# Refining a minibinder against a Fictibacillus HPr domain

The target is an HPr domain-containing protein from Fictibacillus, and the sequence used here may be just one domain of it. The binding site lies mainly on its helices and the neighboring loops. The binder is a helical protein of 92 residues.

Target sequence: MKNISSRSYSANGKITAAKAMSILKTAHKYKNKVFISREGMTLPAQQLASLVSFFLTLKEGESFLVIAEGRDADAFLDHLHHQFQ

Starting binder sequence: SLDKLFEELEKRMLEYVDEIAELGVPKKIAKKRKKIVKKSVKLMKKEVKKNGDPAKVVVKIVKDLKKKDPSSKEFYEVYLNLGKRLIKMAAQ

Folding the sequences together gives this model.
């Protein structure tokens, strides 16, 4: 049973409101707890407004971490990888 | 400086308006939201000179906007969260 997984992503191109909405929709589908982290500051990816505001403050090329907790964490992160391409 | 903080808030909110217009928000509503963001940021700059607390100024002004236009609740929730986030980042 996989409890916690994480992946690092770069803000290549715009990480947009559409991507924030897709993260929340995908997280509900996989029934995972999802967190977004940058420079040691971590927030839960549960509310659209906070996730959108997080992405609106990213600079081009800035790295961030997506942390997934749950049985399907790796599958969620694999799916998310394709959406950030 | 507080002026640079509010200019950043304006810039990011205008970018967000363009993004949601691409996602299907009608252009007439998008134009109105741009005007509201520009006008409200100008008011925030004026109000912070009076009382000096940018977080209170953002919260008061954006919550008043949300009350006046509840059909735009999601938009103003983003505005409020972004303002709070930028203020927190500037305090670090």
């Amino acid at each position: 049973m996989k409890n916690i997984s994480s992946r690092s992503y770069s803000a290549n191109g715009k990480i947009t409101a559409a991507k924030a909405m897709s993260i929340l929709k995908t997280a509900h589908k996989y029934k995972n707890k999802v967190f977004i982290s940058r420079e040691g500051m971590t927030l839960p990816a549960q509310q659209l407004a906070s996730l959108v505001s997080f992405f609106l403050t990213l600079k081009e090329g800035e790295s961030f971490l997506v942390i997934a907790e749950g049985r399907d964490a790796d599958a969620f992160l694999d799916h998310l990888h394709h959406q950030f391409q | 400086s507080l002026d640079k903080l509010f200019e950043e808030l304006e810039k990011r909110m205008l970018e967000y308006v363009d993004e949601i217009a691409e996602l299907g928000v009608p252009k007439k509503i998008a134009k109105k939201r741009k005007k509201i963001v520009k006008k409200s940021v100008k008011l925030m700059k004026k109000e912070v000179k009076k009382n000096g607390d940018p977080a209170k100024v953002v919260v008061k002004i954006v919550k008043d906007l949300k009350k006046k236009d509840p059909s735009s609740k999601e938009f103003y929730e983003v505005y409020l969260n972004l303002g709070k986030r930028l203020i927190k980042m500037a305090a670090q």

At the outset, binder helix 1 lies against target T16, A17, A18, V52 and L56, while binder helix 4 runs along the target helix that carries L48, A49, V52, S53, L56 and T57. All structures and binding outcomes here are computed, and none is measured. Mutations are always in the binder, and each design is made from, and compared with, the best one so far, called the working design.

## 1. E19D/L23M

E19D/L23M leaves predicted binding about the same. Binder E19 rests against target T16 and hydrogen-bonds to the backbone of A17, whereas the shorter aspartate forms a salt bridge with target K14. Methionine covers target A17 and A18 as leucine does, and binder R85 loses its hydrogen bond to target S53. Gains and losses may cancel, and the starting sequence remains the working design.

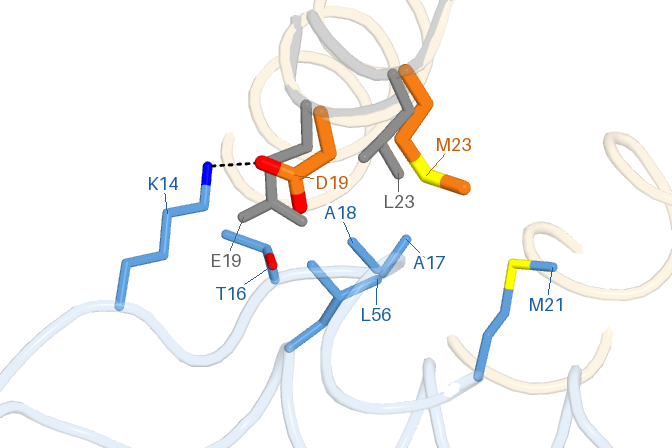
E19D/L23M near target K14, T16, A17 and A18, with old side chains in gray, new ones in orange and target residues in blue. The close-ups each come from a single predicted structure, whose polar contacts are dashed; the description keeps to bonds found in a majority of the models.

## 2. R12Y/Y16K

R12Y/Y16K is predicted to impair binding severely. In the working design, binder R12 hydrogen-bonds to the backbone of target L56, and binder Y16 lies on target A17, V52 and L56. The variant has no reliable bound position. Putting a charge on that nonpolar patch is a plausible cause, although the tyrosine at position 12 may also contribute.

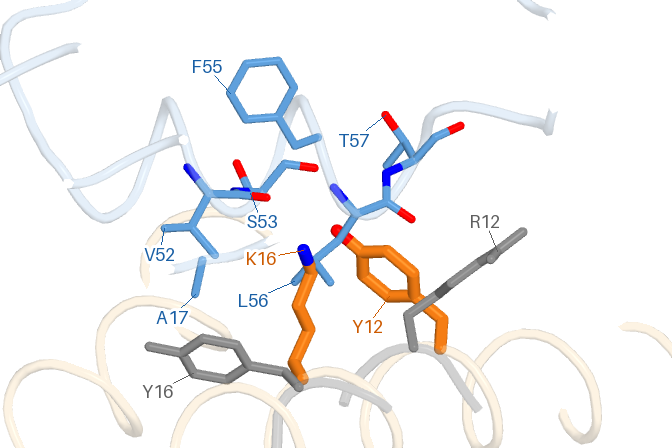
R12Y/Y16K laid onto the working design's pose, near target A17, V52 and L56.

## 3. L23Y/L82I

With L23Y/L82I, the design comes out far behind in the prediction. The original leucines cover target A17 and A18 (from position 23) and S53 and L56 (from position 82). Tyrosine adds bulk, and isoleucine branches close to the backbone, so either could disturb the fit. The model cannot place this variant with confidence, which leaves the cause open.

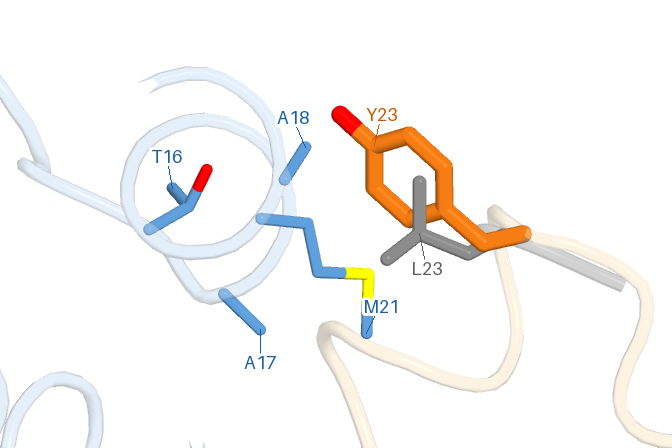
L23Y laid onto the working design's pose, near target A17, A18 and M21.

## 4. E19D/R85A

E19D/R85A is expected to hurt greatly, and no dependable complex emerges. Alanine is too short to reproduce the hydrogen bond from binder R85 to target S53 or its packing against F54 and T57. Because E19D is tolerated alongside L23M in design 1, suspicion falls on the lost side chain at position 85, though R85A is not tested alone.

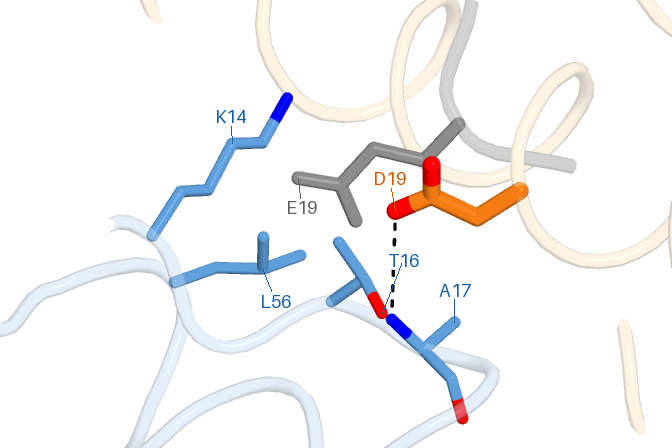
E19D near target K14, T16 and A17.

## 5. R12K/E77R

R12K/E77R gives a better predicted binder. Lysine preserves both the packing on target L56 and the hydrogen bond to its backbone. Binder position 77 only grazes target A49 before and after its charge is reversed, and binder E19 slips off target T16. These contacts do not explain the gain. Both mutations enter the working design.

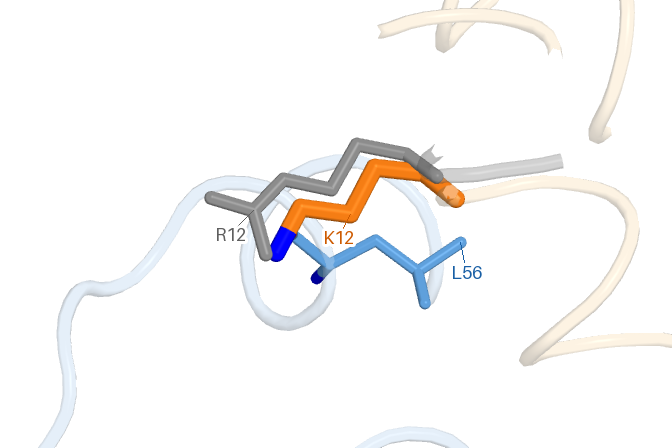
R12K beside target L56.

## 6. K12N/N81A

The predicted effect of K12N/N81A is negative. Asparagine at binder position 12 hardly reaches target L56 and loses the backbone hydrogen bond, while alanine at 81 still sits against target A49. Elsewhere, binder E15 pairs with target K14, and binder R85 moves its hydrogen bond from target S53 to T57. A long donor at position 12 probably matters, since arginine and lysine both make the bond.

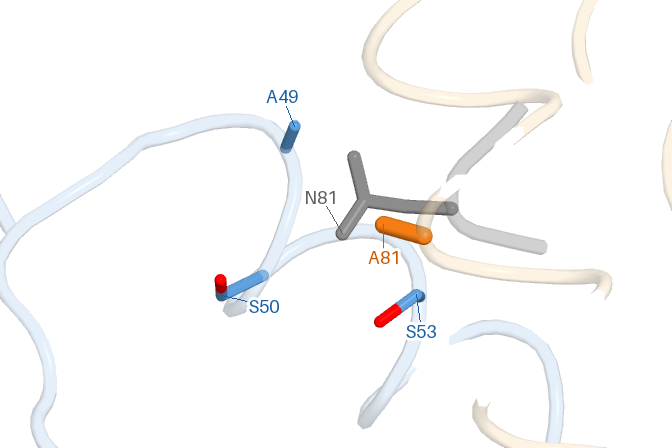
N81A near target A49, S50 and S53.

## 7. Y16V/E19Y

Y16V/E19Y yields a much poorer predicted binder, whose placement on the target is uncertain. Valine offers far less surface than the binder Y16 ring that covers target V52 and L56. The other mutation puts a bulky ring where binder E19 lightly brushes target K14 through A17. Lost packing and new crowding could both play a part.

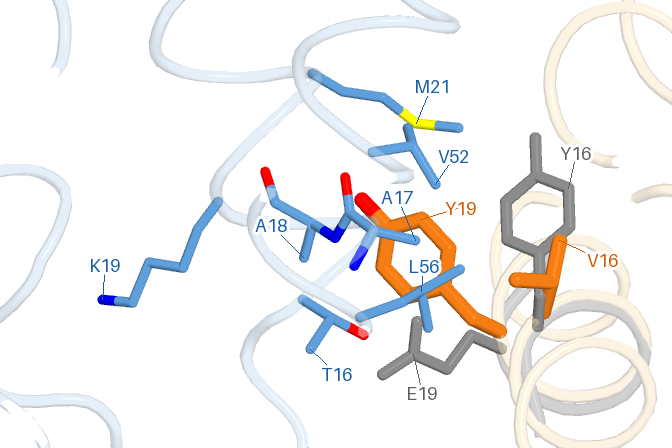
Y16V/E19Y laid onto the working design's pose, near target T16, A17, V52 and L56.

## 8. D18K/L82M

D18K/L82M comes out behind in the prediction. Binder position 18 makes no lasting target contact with either charge, and methionine at 82 meets target S53 and L56 just as leucine does. Binder E19 regains target T16, while binder R85 trades its hydrogen bond to target S53 for one to T57. Nothing here clearly accounts for the decline.

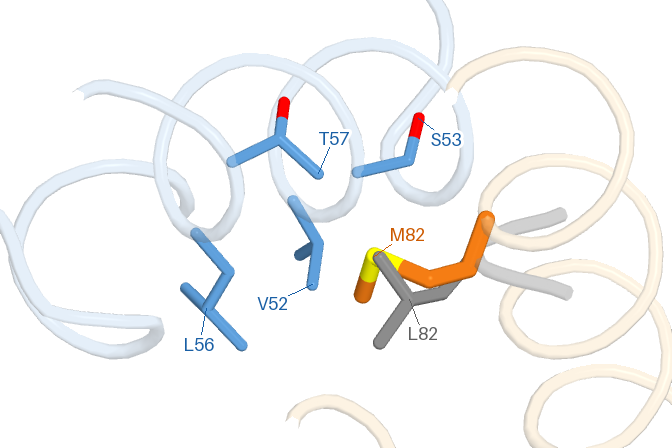
L82M near target V52, S53, L56 and T57.

## 9. E19Q/L23F

E19Q/L23F is expected to hurt binding. Locally the fit looks closer: glutamine hydrogen-bonds to the backbone of target A17, and phenylalanine lies on A17 and A18, where both earlier side chains touch the target only lightly. However, binder R85 loses its hydrogen bond to target S53, and position 19 loses its negative charge near target K14. Closer contact at the mutated positions does not guarantee a better prediction.

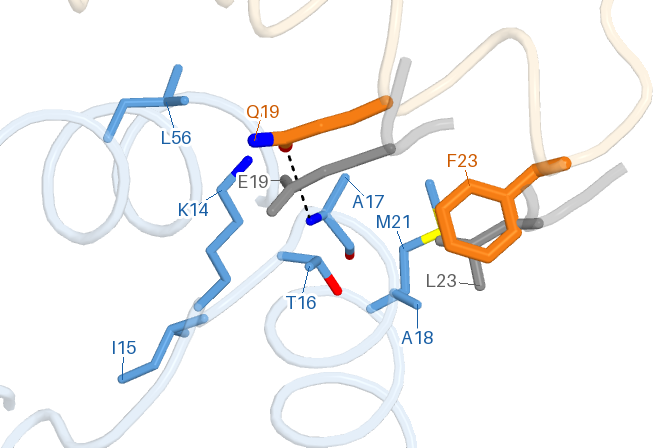
E19Q/L23F near target K14, A17, A18 and M21.

## 10. E74V/V78F

For E74V/V78F, the predicted effect is strongly negative, with no trustworthy binding arrangement. Binder E74 leans on target L48 and hydrogen-bonds to the backbone of A49, a bond that a valine side chain cannot make. Binder V78 fits against target A49 and V52, where phenylalanine may be large enough to push the helices apart.

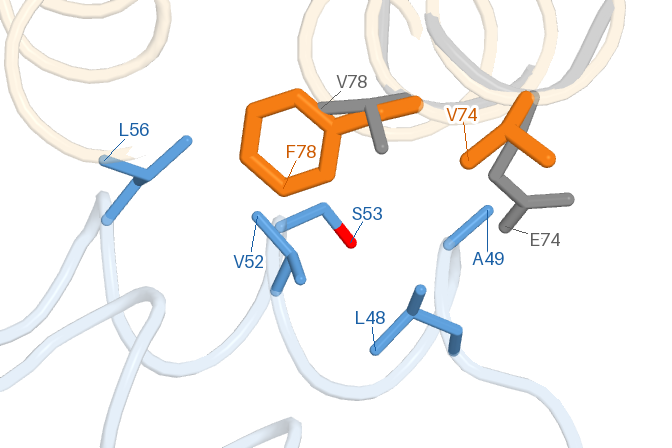
E74V/V78F laid onto the working design's pose, near target L48, A49 and V52.

## 11. L23V/L82A

L23V/L82A is predicted to impair binding. Valine loses the light contact that binder L23 has with target A18 and M21. Alanine at 82 gives up target L56 and only skims S53 and T57. Binder N81 also leaves target A49, although binder E19 regains target T16 and binder R85 shifts its hydrogen bond to target T57. The smaller side chains probably leave the interface underfilled.

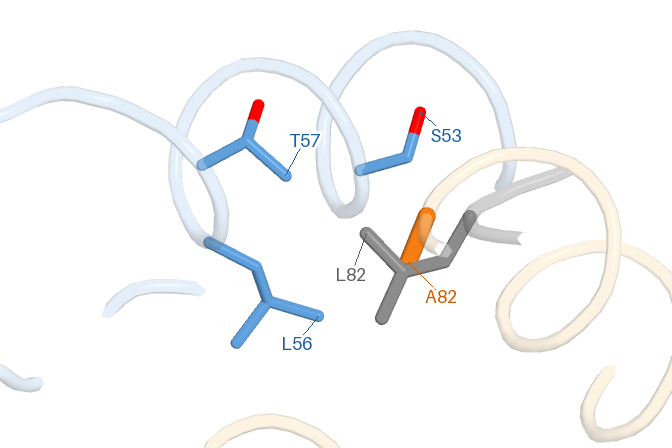
L82A near target S53, L56 and T57.

## 12. L82M/R85V

L82M/R85V comes out ahead in the prediction. Methionine now reaches target V52 as well as S53 and L56. Valine gives up the arginine's hydrogen bond and its contact with target F54, but nestles against M41, S53 and T57. Binder L86 gains target T57, and binder E19 gains a salt bridge to target K14 and contact with T16.

Since L82M also appears in the poorer design 8, its value may depend on its partner. A compact nonpolar residue at 85 may let the helices settle together while filling space that alanine cannot. Both mutations join the working design.

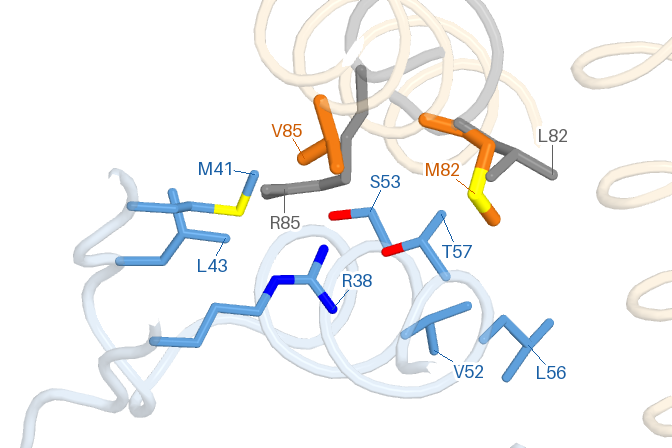
L82M/R85V near target M41, V52, S53, L56 and T57.

## 13. E19Y/E74R

E19Y/E74R makes a far poorer predicted binder. Tyrosine keeps the hydrogen bond to the backbone of target A17 and spreads onto A18 and M21, but the salt bridge to K14 disappears. Binder Y16 loses target A17 and L56, and binder L23 loses target A18, suggesting that the new ring displaces its neighbors. Arginine at 74 still rests on target L48, though its reversed charge could also contribute.

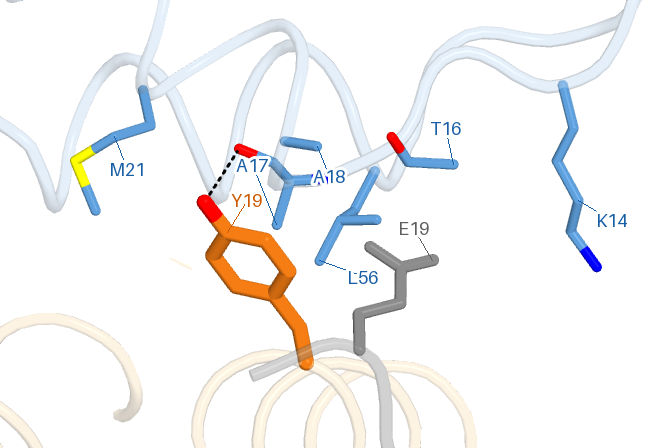
E19Y near target K14, A17, A18 and M21.

## 14. Y16E/I20V

Y16E/I20V is expected to hurt badly, and the prediction settles on no convincing complex. Binder I20 has only marginal contact with target M21, and valine is a small change. Glutamate at 16 is the likelier cause, as it replaces the ring covering target A17, V52 and L56 with a charge that favors water.

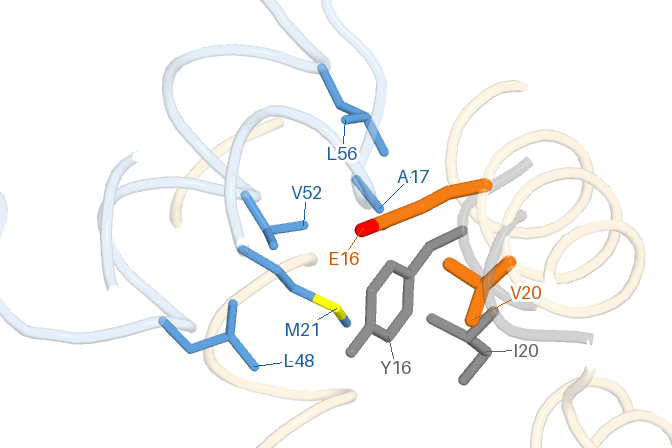
Y16E/I20V laid onto the working design's pose, near target A17, M21, V52 and L56.

## 15. E19R/L23Q

E19R/L23Q falls far behind in the prediction and cannot be reliably positioned. Arginine puts a positive charge where binder E19 pairs with target K14, so attraction may turn into repulsion. Glutamine brings a polar amide to the spot where binder L23 covers target A18 and M21. Either mismatch could explain the result.

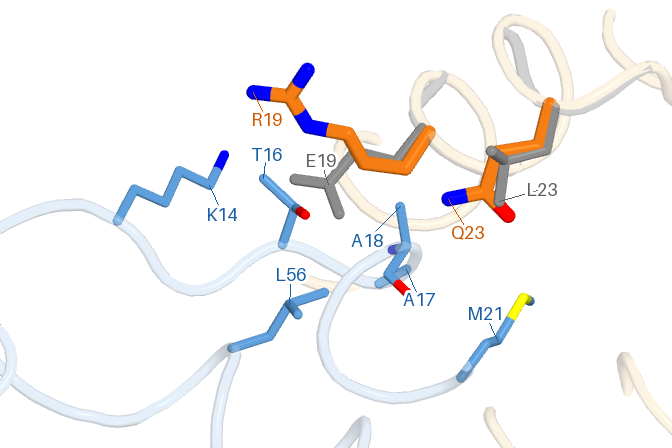
E19R/L23Q laid onto the working design's pose, near target K14, A18 and M21.

## 16. N81S/K88I

N81S/K88I is predicted to improve binding. Binder N81 simply rests on target A49, whereas serine keeps that contact and hydrogen-bonds to the A49 backbone and to S53. Position 88 stays at the fringe of target G40 and M41, and binder Q92 loses a hydrogen bond to the target G40 backbone. The well-placed hydroxyl is the most visible explanation, but its effect is not isolated. The working design takes both mutations.

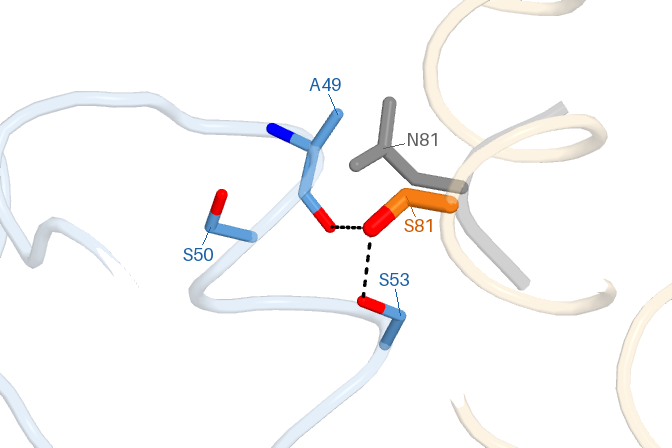
N81S near target A49, S50 and S53.

## 17. M82L/I88K

M82L/I88K, which restores the starting residues at both positions, has a large negative predicted effect. Leucine still meets target S53 and L56, while lysine loses the faint contact with target G40 and M41. Elsewhere, the salt bridge from binder E19 to target K14 breaks, binder V85 leaves target S53, and binder Q92 loses a hydrogen bond to the target E39 backbone. The pair may help seat the whole binder.

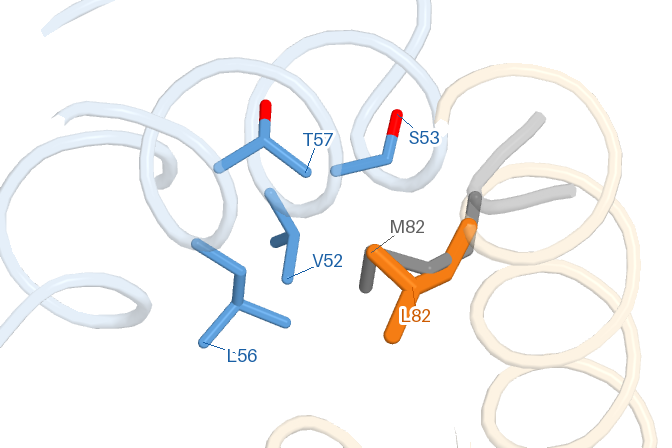
M82L near target V52, S53, L56 and T57.

## 18. I20T/S81T

I20T/S81T is expected to hurt substantially, leaving the bound position in doubt. Threonine keeps a hydroxyl at binder position 81, but its added methyl may disturb the geometry of the hydrogen bonds to target A49 and S53. Binder I20 scarcely meets target M21, yet a polar replacement might weaken packing within the binder itself.

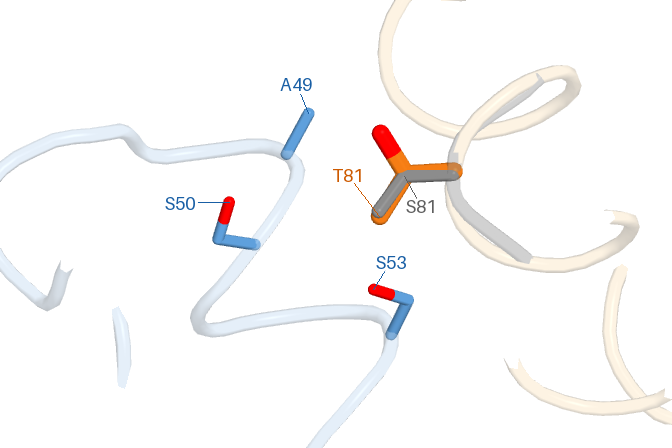
S81T laid onto the working design's pose, near target A49, S50 and S53.

## The final design

Design 16 is the best overall, carrying R12K/E77R/N81S/L82M/R85V/K88I. It is a far better predicted binder than the starting sequence, and its interface is modelled with confidence.

Final binder sequence: SLDKLFEELEKKMLEYVDEIAELGVPKKIAKKRKKIVKKSVKLMKKEVKKNGDPAKVVVKIVKDLKKKDPSSKEFYRVYLSMGKVLIIMAAQ

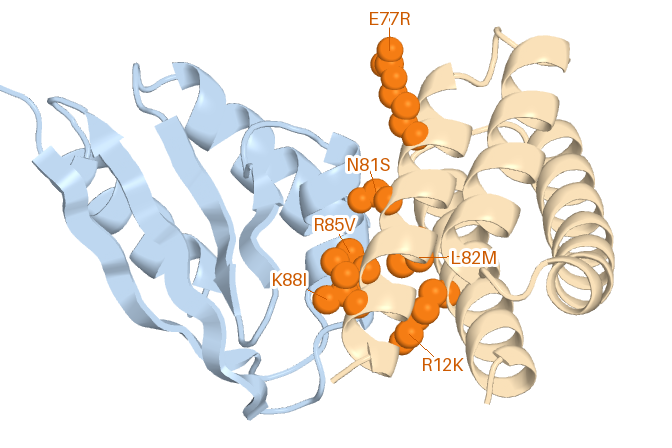
The final complex, with the target in pale blue, the binder in pale orange and the side chains that differ from the start as orange spheres.

## What this target wants from a binder

Every design changes a pair of residues, so preferences at single positions are inferences. On binder helix 1, the predictions favor a long, positively charged donor at 12 for the backbone of target L56 and an aromatic ring at 16 over target A17, V52 and L56. They also favor an acidic residue at 19 near target K14, which binder E15 pairs with too, and a medium-sized nonpolar residue at 23 against target A18 and M21.

On binder helix 4, they favor keeping E74 beside target L48 and a compact valine at 78 against target A49 and V52. A small hydroxyl at 81 suits target A49 and S53. Methionine at 82 covers target S53 and L56 and is favored in the company of valine at 85 and isoleucine at 88. Binder V85, L86 and M89 extend the nonpolar face over target M41 and T57.

The predictions disfavor designs that put a charge or a small residue at 16, a ring or a positive charge at 19, a ring at 23 or 78, or alanine at 82 or 85. Even conservative changes at 20, 81 and 82 appear in much poorer predicted binders, so the shape of a side chain deserves as much attention as its chemical class.